Reading a nanobody interface with a SnoaL-like protein

A tryptophan on a beta strand is the landmark of this site on the SnoaL-like domain-containing protein from Raineyella. Beside it lies a helical surface where alanine, leucines and threonines mix with a histidine and several charged residues. The binder is a nanobody (VHH). Nothing here has been assayed: the structures and every effect on binding are model predictions.

Target sequence: MDISGDLSALFETYSTLLAEGDLDHLARLYVYPAMVIAPHARLVVADQDQTRRFFAGSLKGYAEKGIVASQPAVTWSDQPGRGVAAAYVTFTNLDAEGREVNQEHYCYQLVQIDGWWKIATITPLLA

Starting nanobody: QVQLVESGGGLVQAGDSLRLSCAASGRDTNFVEMGWFRQAPGKERERVASIFPKIPYTDYADSVKGRFTISRDNAKRTLYLQMNTLKPEDTAVYYCAARKGRVWDYWGQGTQVTVSS

In silico complex, binder last:
């Protein structure tokens, strides 16, 4: 079973919706509750409104840095059991000229709900 | 190359149903969004319905809500439009379309739907 192609398509959809500011559809890529797990924070994301507000903040930060697009690469993935998956994703953030501004690295856990892969856990990885 | 091919158009009477199909073929058909557009003579092309392959959500133009249903069969790489309770104002060429980025870059040739009163 090759999960990598499915997850690559999911994160391409994620990056496209984020770049367009389509936060309503972006929020549908998550299961609720979801969780951000990082060394300095454990945050429950209870509903789509919380996800939309988080990404509204992210878009403001991107605008301040001149970031207009993000290109995902699934650098590792695994499906340790039916309906659960994990992935490392690198996002290359680009300016309007297509130049790299920075990269972001994340570890994700995903669950399959009614046949749909959804993000359940988000861990930003520090450089 | 990606190719989208519509089928299922025809001439029907008001109140009838019709099912359109769109077969996707070629390399890398992992689209962010797929949809049906229509263009009546002398009018601009308009979006009728769309679906995101990775999100359990569909969207419809107000003029077709409750009458049309978009669906997709991943195994067959086929997009469908079920059109119920057709009206003369639904007469148009219907196009299957898809996008990977912001712009709808992938289009079929279209299939004619004509609804007589």
């Amino acid at each position: 079973m090759d999960i990598s192609g499915d997850l690559s398509a999911l994160f391409e959809t994620y990056s496209t919706l984020l770049a367009e500011g389509d936060l309503d559809h972006l929020a549908r890529l998550y299961v609720y509750p979801a969780m951000v797990i990082a060394p300095h924070a454990r945050l429950v994301v209870a509903d789509q409104d919380q996800t939309r507000r988080f990404f509204a903040g992210s878009l403001k930060g991107y605008a301040e840095k001149g970031i207009v697009a993000s290109q995902p690469a699934v650098t590792w993935s695994d499906q340790p059991g039916r309906g659960v998956a994990a992935a490392y994703v690198t996002f290359t953030n680009l300016d309007a000229e297509g130049r790299e501004v920075n990269q972001e690295h994340y570890c994700y856990q995903l669950v399959q709900i009614d046949g749909w892969w959804k993000i359940a856990t988000i861990t930003p990885l520090l450089a | 190359q990606v190719q989208l091919v519509e089928s299922g158009g025809g001439l029907v009477q008001a109140g009838d149903s019709l099912r359109l199909s769109c077969a996707a073929s070629g390399r890398d058909t992992n689209f962010v969004e797929m949809g049906w557009f229509r263009q009546a003579p002398g009018k601009e092309r308009e979006r009728v319905a769309s679906i995101f392959p990775k999100i359990p959500y569909t969207d419809y133009a107000d003029s077709v809500k409750g009458r049309f249903t978009i669906s997709r069969d991943n195994a067959k790489r086929t997009l469908y439009l079920q059109m119920n309770t057709l009206k003369p104002e639904d007469t148009a060429v219907y196009y299957c379309a898809a996008r990977k980025g912001r712009v709808w870059d992938y289009w079929g040739q279209g299939t004619q739907v004509t609804v007589s009163s």

Numbering runs sequentially along each chain and follows no antibody scheme. At the start, the binder's CDR1 lies against target Ala9, Thr13 and Thr16, CDR2 spans the surface from Asp6 across to His25, Arg28 and Trp116, and CDR3 reaches Thr16 and Glu20. Each variant is built from and compared with the reference, meaning the best design so far.

According to the structural model, P53G with K100D greatly decreases binding, leaving no reliable pose. In the reference, binder Pro53 in CDR2 only grazes target Trp116, while Lys100 in CDR3 hydrogen bonds through its backbone to target Thr16. Glycine may loosen the loop, and aspartate brings negative charge toward an acidic helix, but their effects cannot be separated.

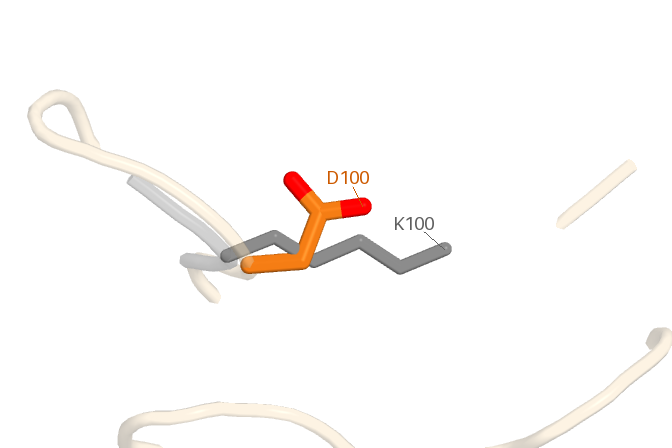
K100D laid onto the earlier design's pose, with no target residue near enough to draw; close-ups show old side chains in gray, new ones in orange and target residues in blue. In every panel, a dashed line is a polar contact in that particular model; the text follows the consensus of the predictions, so the two can differ.

When K54M is modeled, the complex is stabilized. Binder Lys54 in CDR2 forms a salt bridge with target Asp6 and touches Ala9. Methionine gives up the bridge but lies across target Ala9, Leu10 and Thr13, so a flexible nonpolar chain seems to suit this patch better than a charge. This variant becomes the reference.

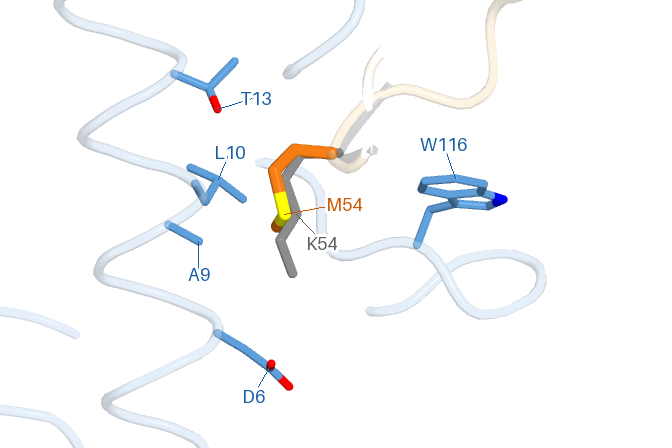
K54M beside target Asp6, Ala9, Leu10 and Thr13.

For R102N, the model reports impaired binding. Binder Arg102 in CDR3 rests against target Glu20 and hydrogen bonds to the backbone of Ala19. Asparagine keeps only the Glu20 contact, probably because it is too short to do both, and offers no positive charge to that acid.

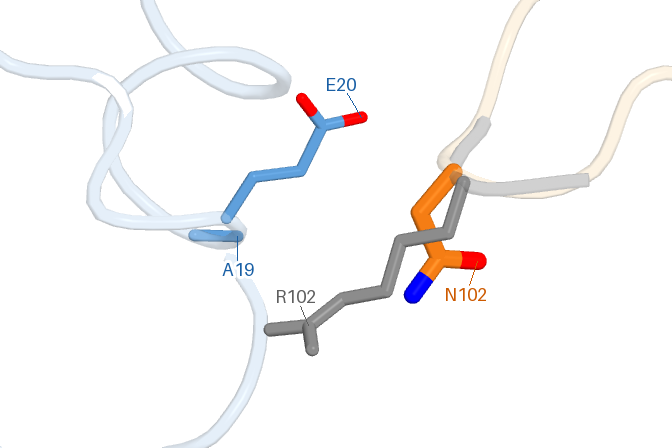
R102N beside target Ala19 and Glu20.

With V32I, the binder is expected to bind less tightly. Valine and isoleucine at this CDR1 position both sit on target Thr13 and Thr16. The extra carbon finds no new partner and may crowd a close fit against the helix.

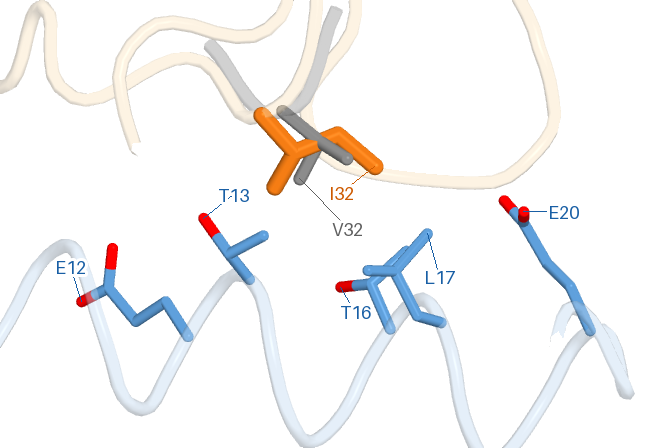
V32I facing target Thr13, Thr16 and Leu17.

The structural model indicates that Y57I decreases binding. Binder Tyr57 in CDR2 lies against target His25 and Arg28, as does isoleucine. With the partners unchanged, shape is a plausible cause: a ring can match the flat imidazole and guanidinium groups better than a branched chain.

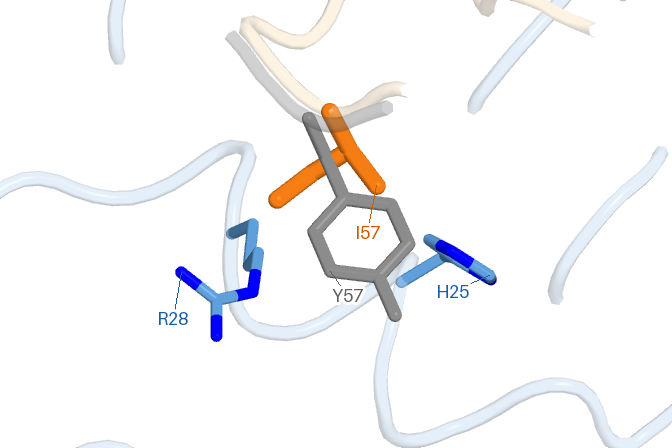
Y57I beside target His25 and Arg28.

When M54Y and Y57F are modeled together, the complex is destabilized. Binder Tyr54 keeps target Ala9 but loses methionine's contacts with Leu10 and Thr13, while binder Phe57 still meets target His25 and Arg28. The lost packing makes position 54 a suspect, though removing the hydroxyl at 57 could also matter.

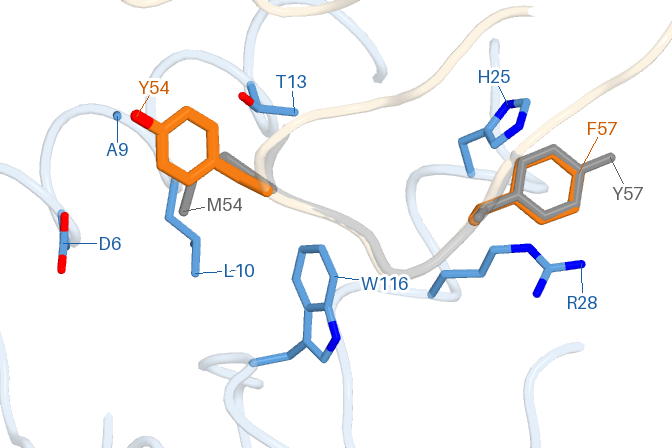
M54Y and Y57F with target Ala9, Leu10, Thr13, His25 and Arg28.

The model's output for F52A is severely impaired binding, with no dependable placement of the nanobody. In the reference, binder Phe52 in CDR2 leans on target His25. A methyl group presumably cannot fill the space the ring vacates.

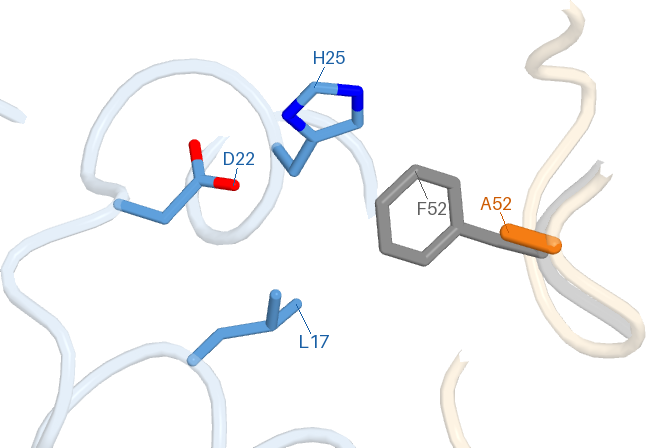
F52A near target Leu17, Asp22 and His25.

With P53I, weaker binding is expected. Either side chain only brushes target Trp116, and an unfavorable approach of binder Asp28 to target Glu12 actually disappears, so the contacts do not explain the loss. Proline may be holding CDR2 in shape.

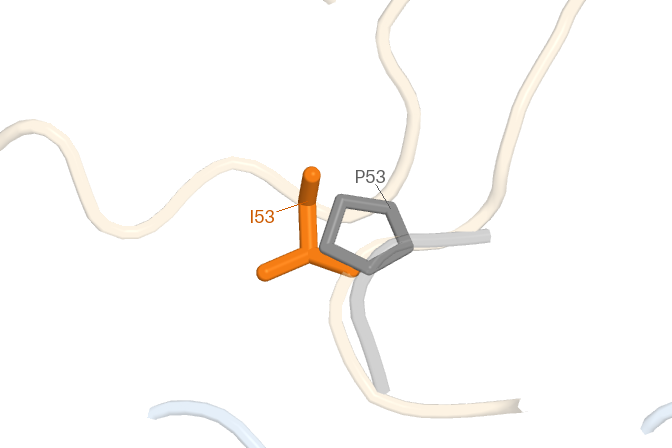
P53I, with no target residue close enough to draw.

According to the model, F52W decreases binding. Tryptophan keeps the contact with target His25 and adds no other. Its larger ring system may be harder to seat where phenylalanine fits.

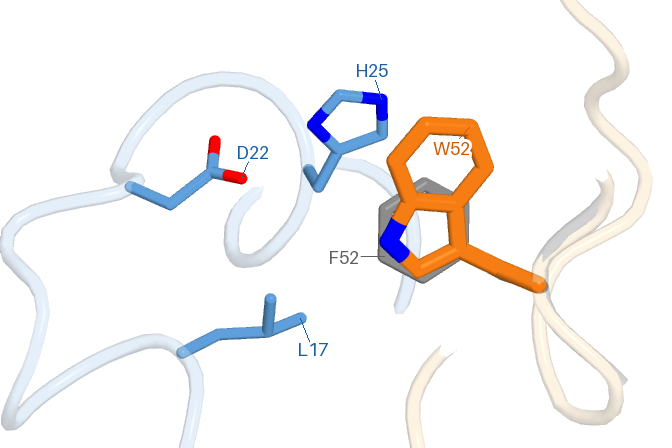
F52W near target Leu17, Asp22 and His25.

Modeling P56L gives a strongly destabilized complex. Leucine contacts target Trp116 as the binder's CDR2 proline does, and binder Pro53 even gains a backbone hydrogen bond to that tryptophan. The contacts therefore give no clear reason. Proline restrains the backbone and stacks well on aromatic rings, and either property could be what is missed.

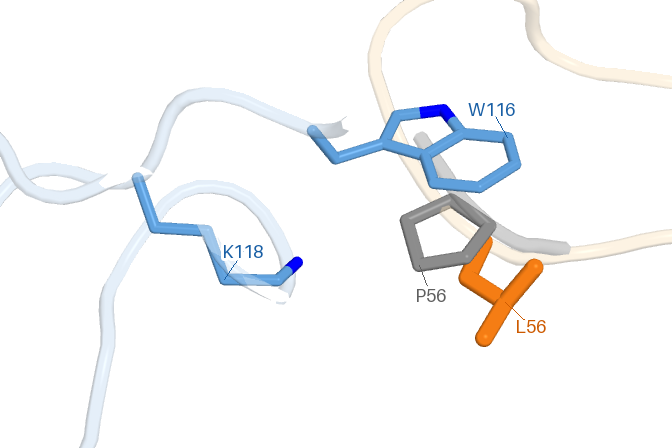
P56L beside target Trp116 and Lys118.

For F52Y with K100L, the prediction is impaired binding. Binder Tyr52 touches target Leu17 as well as His25, binder Leu100 preserves the backbone hydrogen bond to target Thr16, and binder Asp28 no longer sits close to target Glu12. None of that explains a loss, although removing lysine's positive charge might.

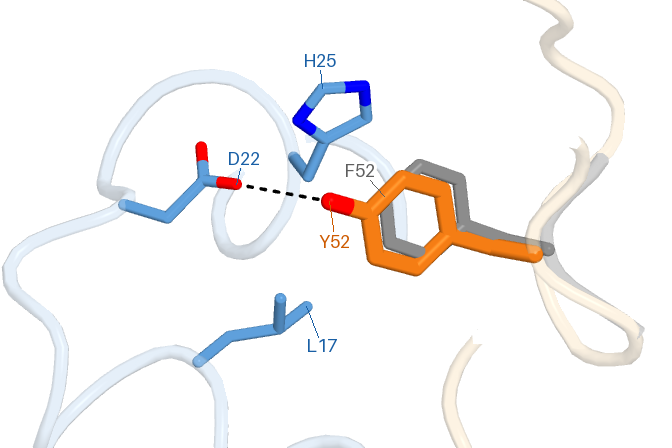
F52Y near target Leu17, Asp22 and His25.

With V32A and I55N, the nanobody is expected to bind far less tightly, and no trustworthy pose emerges. In the reference, binder Val32 covers target Thr13 and Thr16, and Ile55 in CDR2 nestles among target His25, Arg28 and Leu29. Both replacements remove nonpolar surface, so either or both could be responsible.

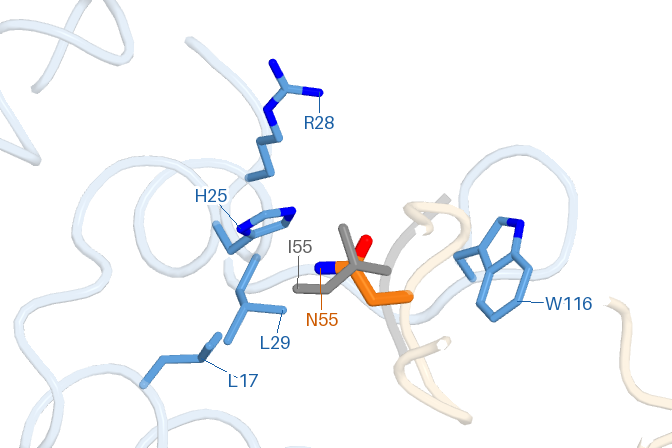
I55N among target Leu17, His25, Arg28, Leu29 and Trp116.

In the structural model, P56A with R99S sharply decreases binding, and the binder's position becomes uncertain. This pair removes both the proline resting on target Trp116 and the CDR3 arginine that forms a salt bridge with target Glu20. Two separate supports are probably weakened at once, in unknown proportions.

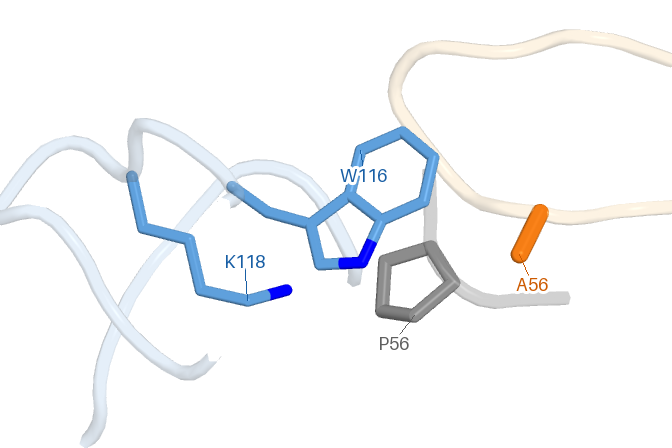
P56A beside target Trp116 and Lys118.

When F52H and M54Y are modeled, the complex is badly destabilized and has no convincing arrangement. Histidine replaces the binder's phenyl contact on target His25 with a smaller, more polar ring, while a rigid tyrosine replaces the methionine lying along target Ala9, Leu10 and Thr13. Both could spoil CDR2 packing.

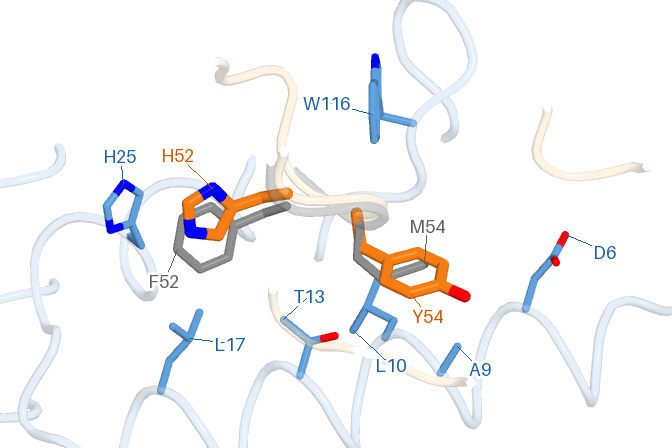
F52H and M54Y with target Ala9, Leu10, Thr13, Leu17 and His25.

For V32I with F52K, the model returns greatly impaired binding and cannot settle on a pose. V32I is already unfavorable alone. The larger drop here suggests an added cost from putting a flexible, charged lysine where the binder's ring meets target His25.

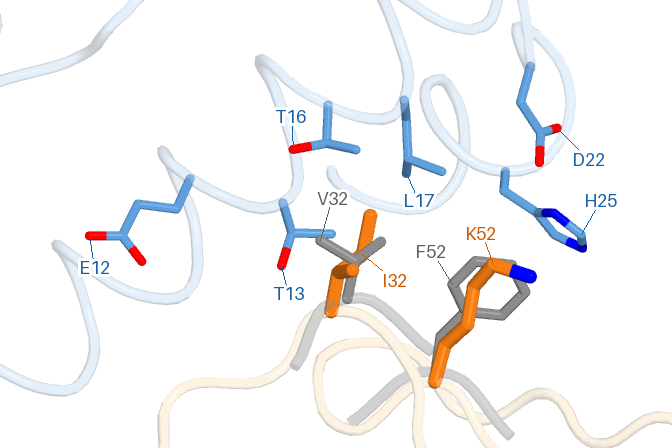
V32I and F52K with target Thr13, Thr16, Leu17 and His25.

With D28N and G101S, the binder is expected to bind more tightly. Asp28 in CDR1 places a negative charge near target Glu12, whereas neutral asparagine just skims it. Ser101 in CDR3, like the glycine before it, makes only marginal contact with target Thr16 and Glu20. Elsewhere, binder Val32 gains target Leu17, and binder Arg102 gains backbone-mediated hydrogen bonding with target Glu20. Less repulsion and a better ordered CDR3 are both plausible, and neither replacement is tested alone. Both enter the reference, joining Met54.

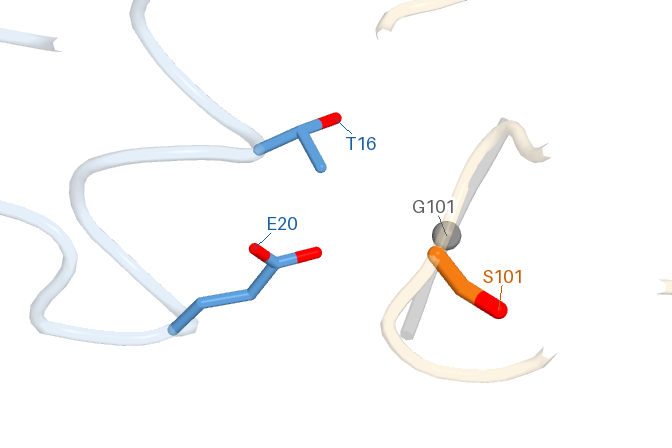
G101S beside target Thr16 and Glu20.

According to the model, V32L with S101T decreases binding. Binder Leu32 meets the same target residues as valine (Thr13, Thr16 and Leu17), while binder Thr101 loses serine's faint contact with target Thr16. Both side chains grow without gaining a partner, which may disturb how the loops sit.

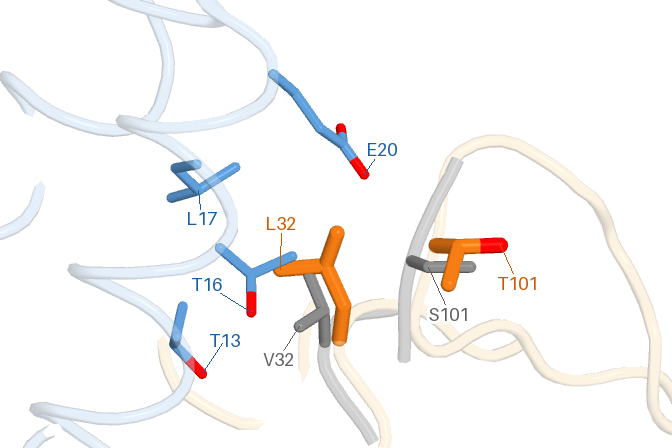
V32L and S101T with target Thr13, Thr16, Leu17 and Glu20.

When F52Y is modeled alone, the complex is essentially unaffected, and the reference keeps phenylalanine. Either ring lies on target His25, so the hydroxyl appears tolerated. That points toward K100L as the liability in the earlier pair, although the reference has changed in between.

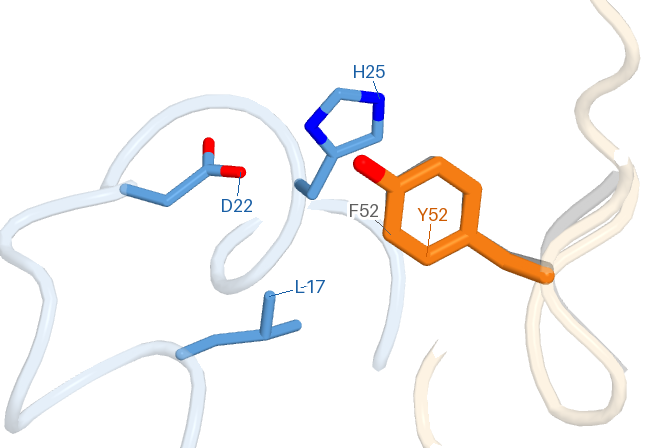
F52Y alone, near target Leu17, Asp22 and His25.

The best design overall carries D28N, K54M and G101S. It is predicted to bind far better than the starting nanobody, with moderate confidence in the modeled interface.

Final sequence: QVQLVESGGGLVQAGDSLRLSCAASGRNTNFVEMGWFRQAPGKERERVASIFPMIPYTDYADSVKGRFTISRDNAKRTLYLQMNTLKPEDTAVYYCAARKSRVWDYWGQGTQVTVSS

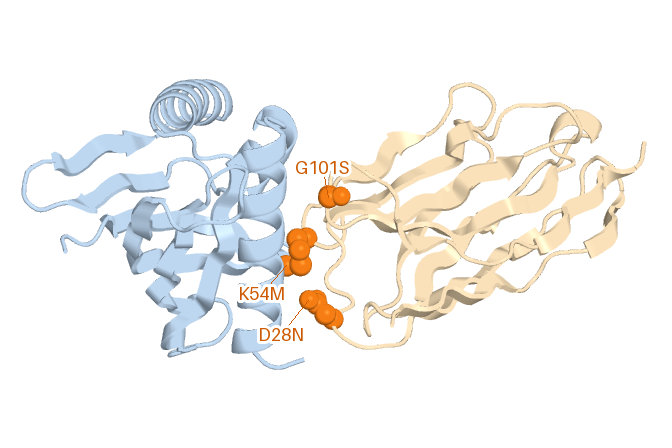
The whole final complex, with the target in pale blue, the binder in pale orange and side chains that differ from the start as orange spheres.

For this target, the predictions favor a largely nonpolar CDR2. That means flexible Met54 across target Ala9, Leu10 and Thr13, phenylalanine or tyrosine at binder position 52 against target His25, and binder Tyr57 beside target His25 and Arg28. They also favor keeping both CDR2 prolines, especially Pro56 on target Trp116. Binder Ile55 looks important from its contacts, though it is only ever replaced as part of a pair.

Around that core, the model prefers a compact valine at binder position 32 and arginine at 102 near target Glu20, where binder Arg99 probably helps through its salt bridge. Neutral Asn28 and small Ser101 in the binder are favored as a combination. The predictions argue against extra bulk at 32, a tiny, oversized or charged residue at 52, and probably acidic side chains facing the target's glutamates.